Q: The target is a bacterial PhoU domain-containing protein: MVPEIAAGERLAPIFEMLVSMVGASRDSFNRHSLPELNRLQELKKLILTEIGNLSQQVREALEAKSAAERVPGLRRQSILVHLQVMADNLGDLSGSVEKKIKGGVLFSDKAVTQANQLFDQLAGLLRSLLDILKTDNAFLKEYVANTGRQLIQSTHEFATEHEARLIEGVCLPQAAPIFLALLDRLRTIAQHVVDVAQIMAVKP

The starting design is a 71-residue minibinder: RRRFDVFTLYFFDDDGEFIFWIVEFDGEYYVIIYDADGDGVAVLVFSADTDFDDIERAIAAELAALRERRS

Co-folded model of the target and the binder:
Amino acid sequence: MVPEIAAGERLAPIFEMLVSMVGASRDSFNRHSLPELNRLQELKKLILTEIGNLSQQVREALEAKSAAERVPGLRRQSILVHLQVMADNLGDLSGSVEKKIKGGVLFSDKAVTQANQLFDQLAGLLRSLLDILKTDNAFLKEYVANTGRQLIQSTHEFATEHEARLIEGVCLPQAAPIFLALLDRLRTIAQHVVDVAQIMAVKP
Amino acid sequence: RRRFDVFTLYFFDDDGEFIFWIVEFDGEYYVIIYDADGDGVAVLVFSADTDFDDIERAIAAELAALRERRS
């Protein structure tokens, strides 16, 4: 596990930046904060630069190897691609945040509670992935996969509950496309978290 | 080339005995097959020009061969 421990140390800042992006996303949605929106956009730039640097180094190392020798590096490259997609999806929330702020669009109290639950769960999952890299703990691998699938299921249930609230007239119609887009992005990110946990569960 | 288009597809056979994952690197597809314990048991390599139906057939043949070696 020596190569994975070294790779884990290089990945730690990326996971920390993803957690920060989740926080900036949540705070910009909840407080209609342009400073937090700007922070989210700046974090996206920083994280994509770091992912790009690591991906280049992995690619260069792989080019010198035979196909059989490349497999451990392909594992690392696959993880980096999933992390890039997570960062892209978090950064793409900027459009939804901007619409919410410019339109003065508020979520209902129930939607706020649901969104905050999902943001907090996602941050916890990202921290748990980092702990897996440090410890190789089998319980954490199963925990992340199962909890990530539960988060995905919650996004579907919350989408259905929001549609019911819209039909009943107890939420703003302008909030629906913003809230549903948020759910879609968090669902996509959670799927990539599960994928990374699955990659981590196989031996190098 | 600046493409970092690595996609990962996870498949389970009907019995859940194998997991495999397809990764593209430098114009080639790598299919990495793991057993239920997470041990790597096979690697298949194809050019990116390979018809995906041919890749699927090759994966199926490899899984069948792996099952015979385990029986």

How does it sit?

A: All structures and binding effects here are computed predictions, not laboratory measurements. The binder lays a four-stranded sheet across the target's helices. Its Trp21, Val23, Phe25, Tyr30 and Ile32 cover a stretch including target Val71, Leu74 and Arg75, while its Gly38 and Asp39 hold target Lys203. This design is the initial parent sequence.

Q: What do R1K, Y30F and D39N do?

A: This mutant is expected to be a weaker binder, and its placement is uncertain. Residue 1 had no stable contact, but Y30F removes the hydroxyl that could bond to target Arg70, and D39N removes the charge paired with target Lys203. Either loss could matter.

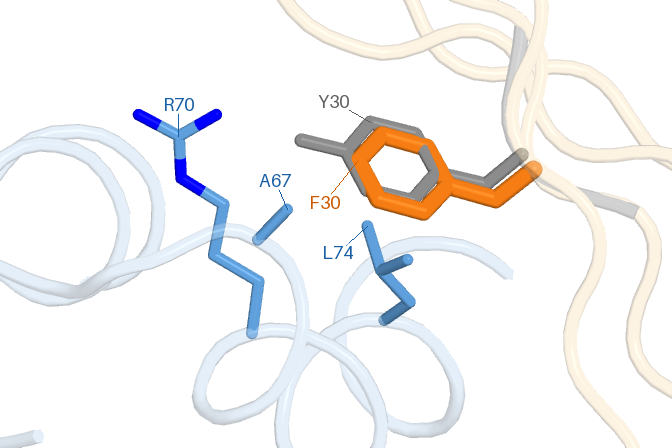
Y30F near target Ala67, Arg70 and Leu74, with old side chains gray, new ones orange and target residues blue. In every panel, a dashed line is a polar contact in that particular model; the description keeps to bonds found in a majority of the models.

Q: And F4L with V6L?

A: Predicted binding is about unchanged. Binder Phe4 only grazed the target, and Leu4 makes no lasting contact. Leu6 keeps valine's contact with target Val81 and adds Gln77, without evident benefit. The parent sequence stays.

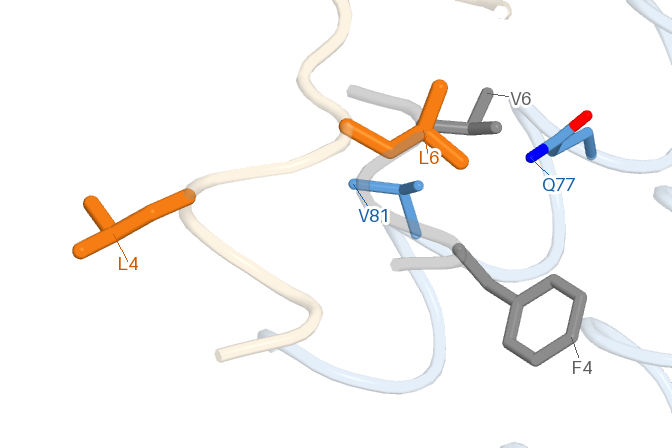
F4L and V6L near target Gln77 and Val81, with the old binder overlaid on the new pose.

Q: How about F25L, Y34F and V43E?

A: A weaker binder is expected, with no reliable pose. Binder Phe25 lay against target Arg59, Leu62, Arg70 and Leu74, a span leucine may not fill. Residue 34 loses its hydroxyl near target Val202, and Glu43 puts charge where valine met the target's nonpolar Val71.

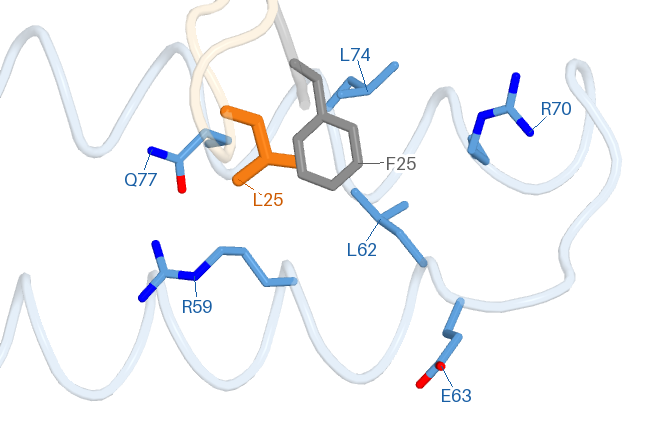
F25L amid target Arg59, Leu62, Arg70 and Leu74.

Q: What about F25Y, E28T and G38E?

A: They are expected to make a weaker binder, which cannot be placed confidently. Tyrosine adds a polar group beside the target's leucines, and binder Glu28 only brushed target Arg70. Replacing flexible Gly38 may strain the loop whose backbone bonded to target Lys203.

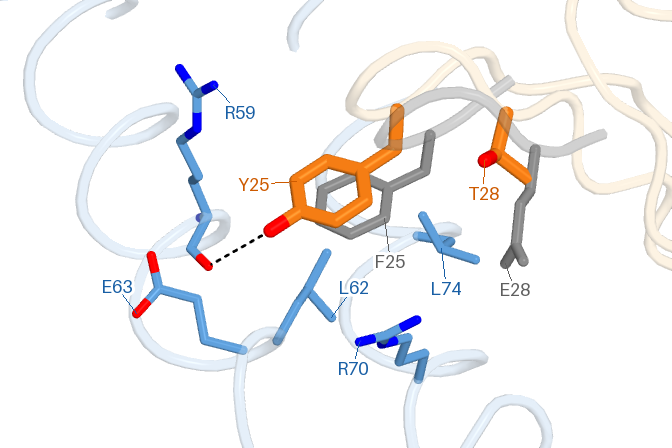
F25Y and E28T near target Arg59, Leu62, Arg70 and Leu74.

Q: F4Y with F25I?

A: The expectation is a weaker binder, with an unresolved pose. Since binder residue 4 was peripheral, the likelier cause is trading Phe25's broad, flat ring for branched isoleucine.

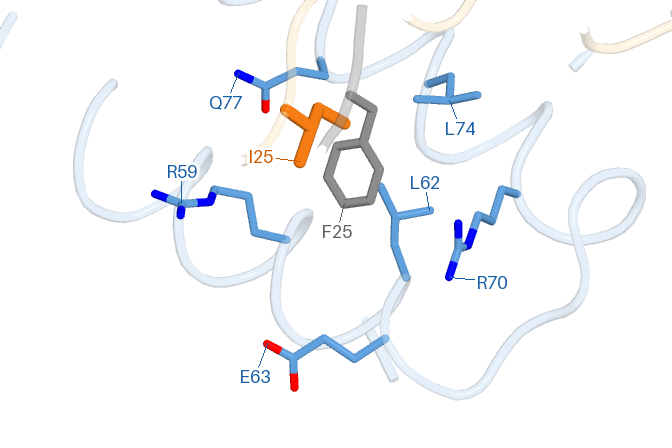
F25I beside target Arg59, Leu62 and Leu74.

Q: What follows from V6L, T8N and F11G?

A: Expected binding hardly changes, so the parent sequence stays. In the binder, Leu6 loses touch with target Val81, while Asn8 gains a backbone hydrogen bond with target His82, which threonine only skimmed. Residue 11 makes no stable contact either way.

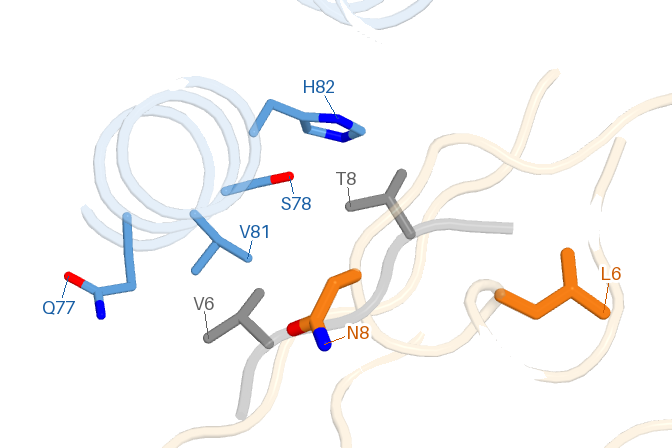
T8N and V6L near target Ser78, Val81 and His82.

Q: And V23R with F25M?

A: This pair is expected to give a weaker binder, with no dependable placement. Both original residues touched target Leu74. Arginine brings charge to that greasy spot, and methionine lacks the ring's rigid surface.

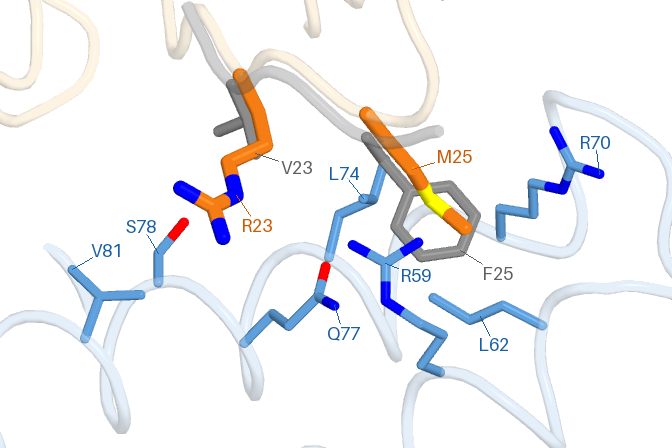
F25M and V23R around target Leu62, Leu74 and Gln77.

Q: How do F25H, E28L and V43A fare?

A: The mutant is expected to be a weaker binder, its pose uncertain. Histidine is more polar than the phenylalanine that met the target's leucines, Leu28 drops a charge near target Arg70, and Ala43 offers target Val71 less surface. Their effects cannot be separated.

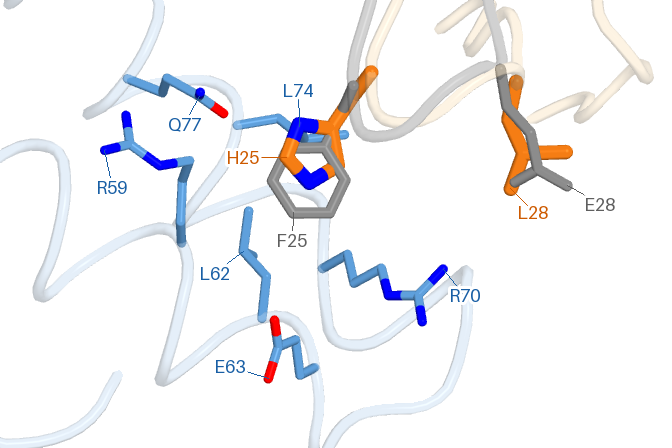
F25H and E28L near target Leu62, Arg70 and Leu74.

Q: What about F4G, E28K and Y30F?

A: Expect a weaker binder, again without a trustworthy pose. Gly4 removes only a glancing contact, but Lys28 may repel target Arg70 just as Phe30 gives up the hydrogen bond to it.

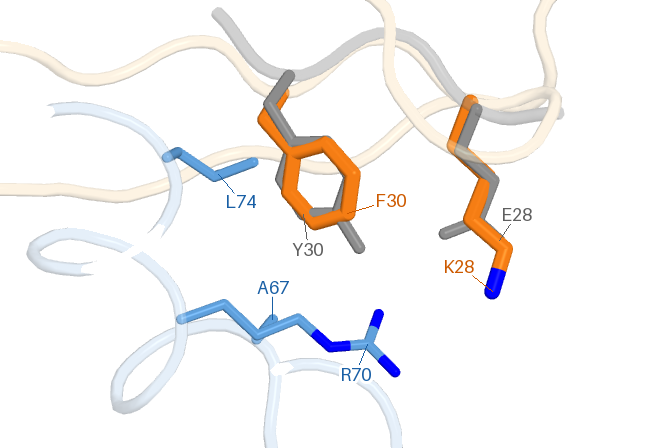
Y30F and E28K near target Ala67, Arg70 and Leu74.

Q: V23L with I32M?

A: This mutant is expected to be a much stronger binder and becomes the parent sequence. Its Leu23 keeps target Leu74 and reaches Gln77, while its Met32 keeps target Val71 and adds Leu74. Longer nonpolar side chains probably fill this surface better, though neither mutation is isolated. Binder Thr8 and Trp21 also gain hydrogen bonds to target His82 and Ser78, respectively.

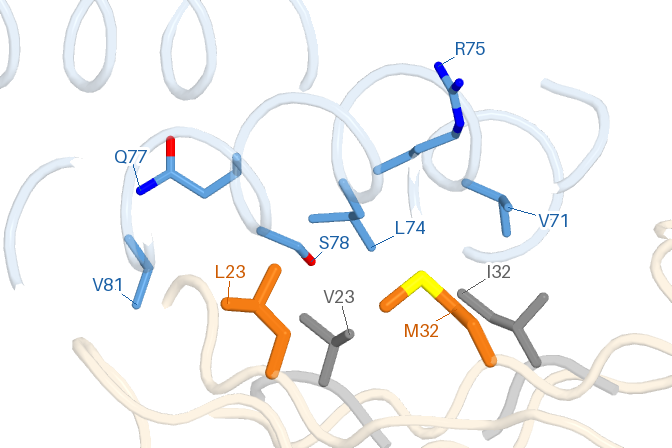
V23L and I32M against target Val71, Leu74 and Gln77.

Q: What do W21I and G40Y do?

A: A stronger binder is expected, and both carry forward into the parent sequence. Binder Trp21 touched target Arg75, Ser78, Ile199 and Val202, whereas Ile21 retains only Ile199. Tyr40, however, meets target Val71, which glycine did not. That added cover may offset the losses, which include binder Tyr10's hydrogen bond to target Asp195.

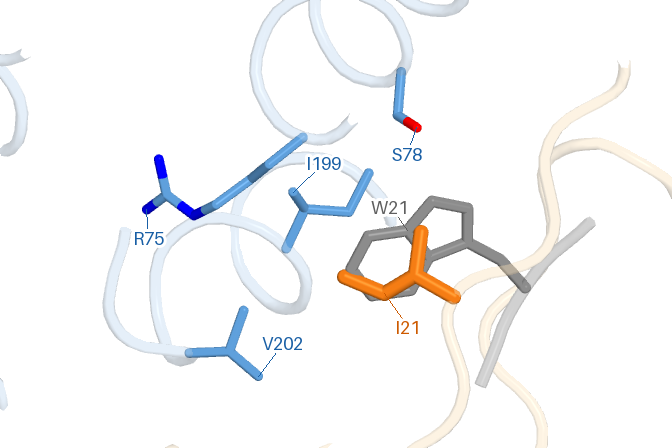
W21I near target Arg75, Ser78, Ile199 and Val202.

Q: And L9K with M32V?

A: The result is expected to be a weaker binder, and the pose shifts. Its Lys9 loses leucine's contact with target Ile199, and its shorter Val32 keeps target Val71 but misses Leu74. Both losses suggest that nonpolar coverage matters.

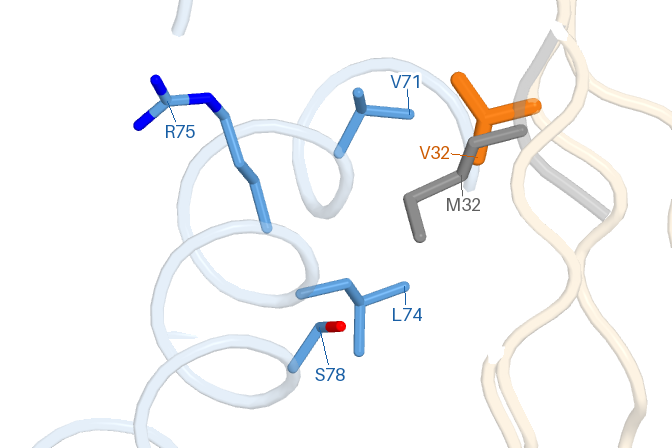
M32V beside target Val71 and Leu74.

Q: How about D37Q and G38T?

A: They are expected to yield a much weaker binder, with no convincing pose. Binder Asp37 only brushed target Lys203, whereas Gly38 bonded to its backbone. Threonine, like glutamate earlier, may disfavor the loop shape that bond needs.

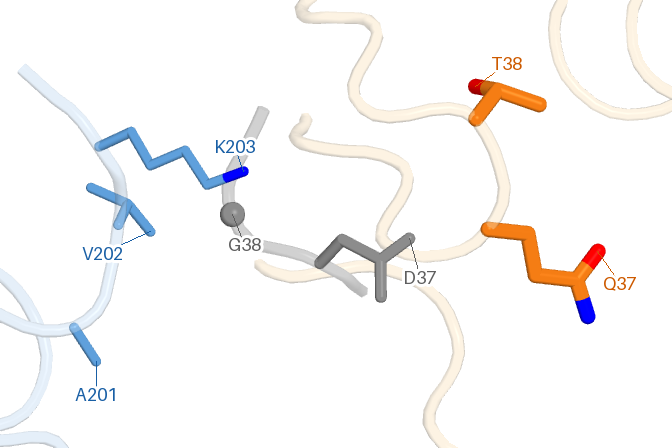
G38T and D37Q near target Val202 and Lys203, with the mutant overlaid on the earlier pose.

Q: L23H, Y34P and V45M?

A: A much weaker binder is expected, and its position is unclear. His23 brings polarity where leucine met target Leu74. Proline removes the ring that touched target Val202 and probably disrupts the binder's third strand. Binder Val45 had only marginal contact with target Ala67.

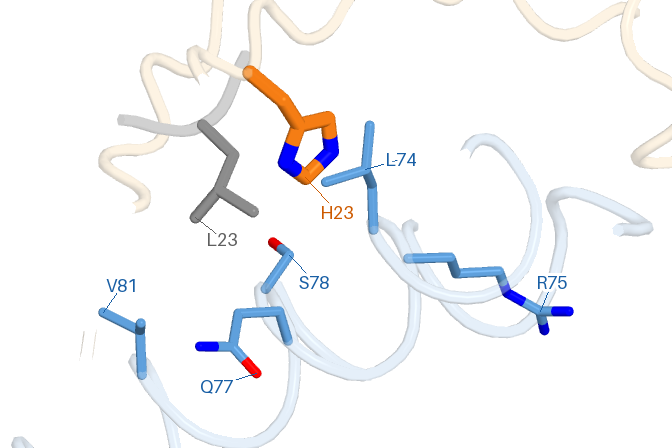
L23H near target Leu74 and Gln77.

Q: What comes of Y10N, Y34W and D37E?

A: This mutant is expected to be a stronger binder and becomes the parent sequence. Its Asn10 hydrogen-bonds to target Gln198 and the Asp195 backbone and touches Ile199, where tyrosine had lost contact. Its larger Trp34 keeps target Val202, adds Val71 and Arg75, and bonds to the Lys203 backbone. Glu37 stays peripheral, so the other two probably share the gain.

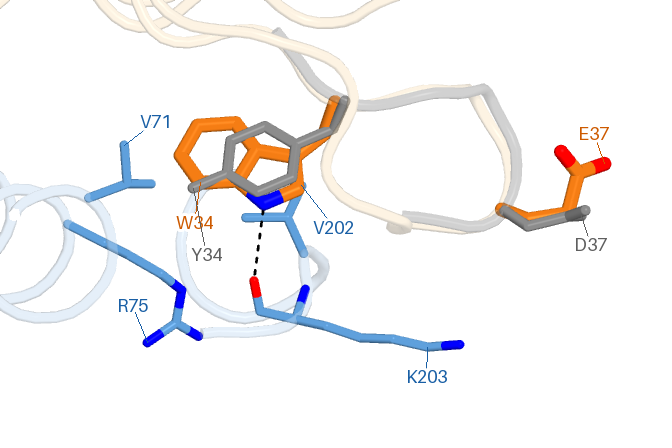
Y34W and D37E near target Val71, Arg75, Val202 and Lys203.

Q: And V6L with D14K?

A: The expected result is a weaker binder. Its Leu6 touches target Val81 as valine did, and residue 14 stays out of contact, so these sites explain little. Elsewhere, binder Thr8 loses a hydrogen bond to target Ser78, and binder Trp34 loses target Arg75.

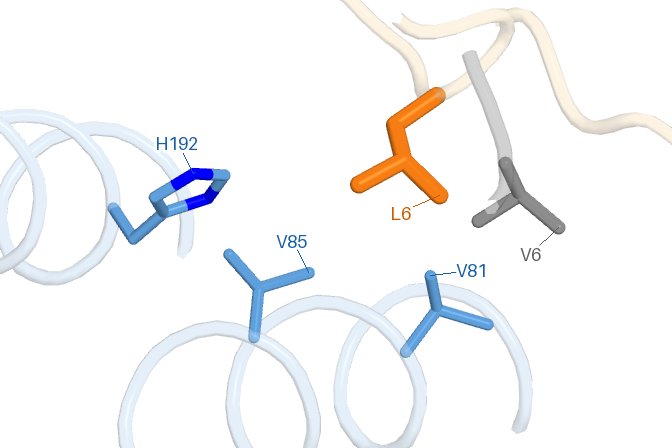
V6L near target Val81, with the old binder overlaid on the new pose.

Q: What about E24L, Y30F and V41L?

A: Together they are expected to make a weaker binder. Binder residues 24 and 41 lack stable contacts before and after. Phe30 keeps target Leu74 but loses Arg70, hydrogen bond included, suggesting that the hydroxyl matters.

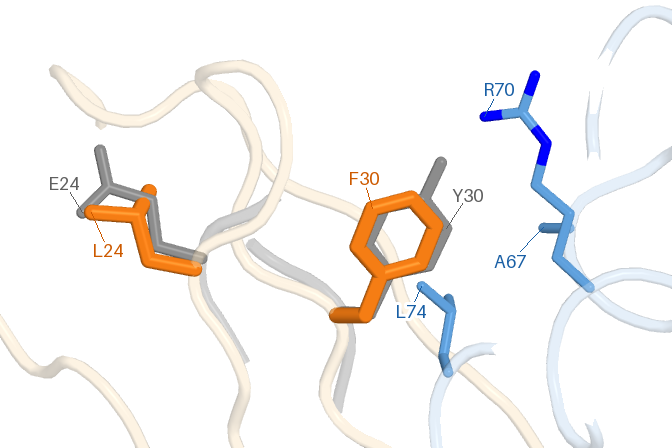
Y30F and E24L, with target Ala67, Arg70 and Leu74.

Q: Which design comes out best?

A: The one carrying Y10N, W21I, V23L, I32M, Y34W, D37E and G40Y: RRRFDVFTLNFFDDDGEFIFIILEFDGEYYVMIWDAEGDYVAVLVFSADTDFDDIERAIAAELAALRERRS

It is expected to be a much stronger binder than the starting design, and its interface is modelled with confidence.

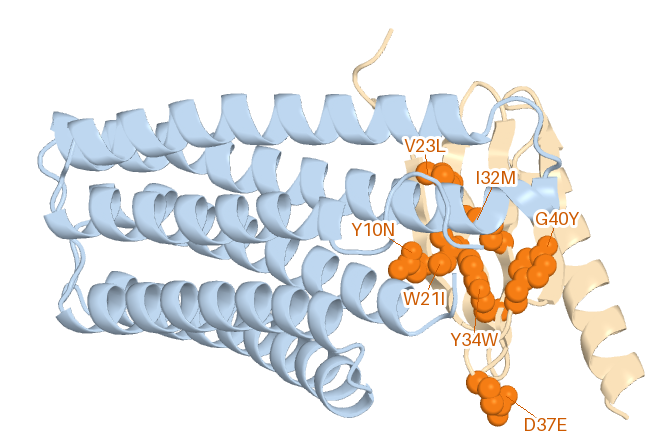
The final complex, with the target pale blue, the binder pale orange and changed side chains as orange spheres.

Q: What does this target want from a binder?

A: The predictions favor nonpolar cover over target Val71 and Leu74, supplied by binder Leu23, Phe25, Met32, Trp34, Tyr40 and Val43, with Ile21 against target Ile199. Around that, they favor well-placed polar partners: binder Asn10 for target Asp195 and Gln198, Tyr30 for target Arg70, and Gly38 and Asp39 for target Lys203.

They disfavor replacing binder Phe25 or Gly38, removing Tyr30's hydroxyl, shortening residue 32, putting proline at 34, or adding charge or polarity at 23 or 43. Every mutation came with others, so these single-position preferences remain inferences.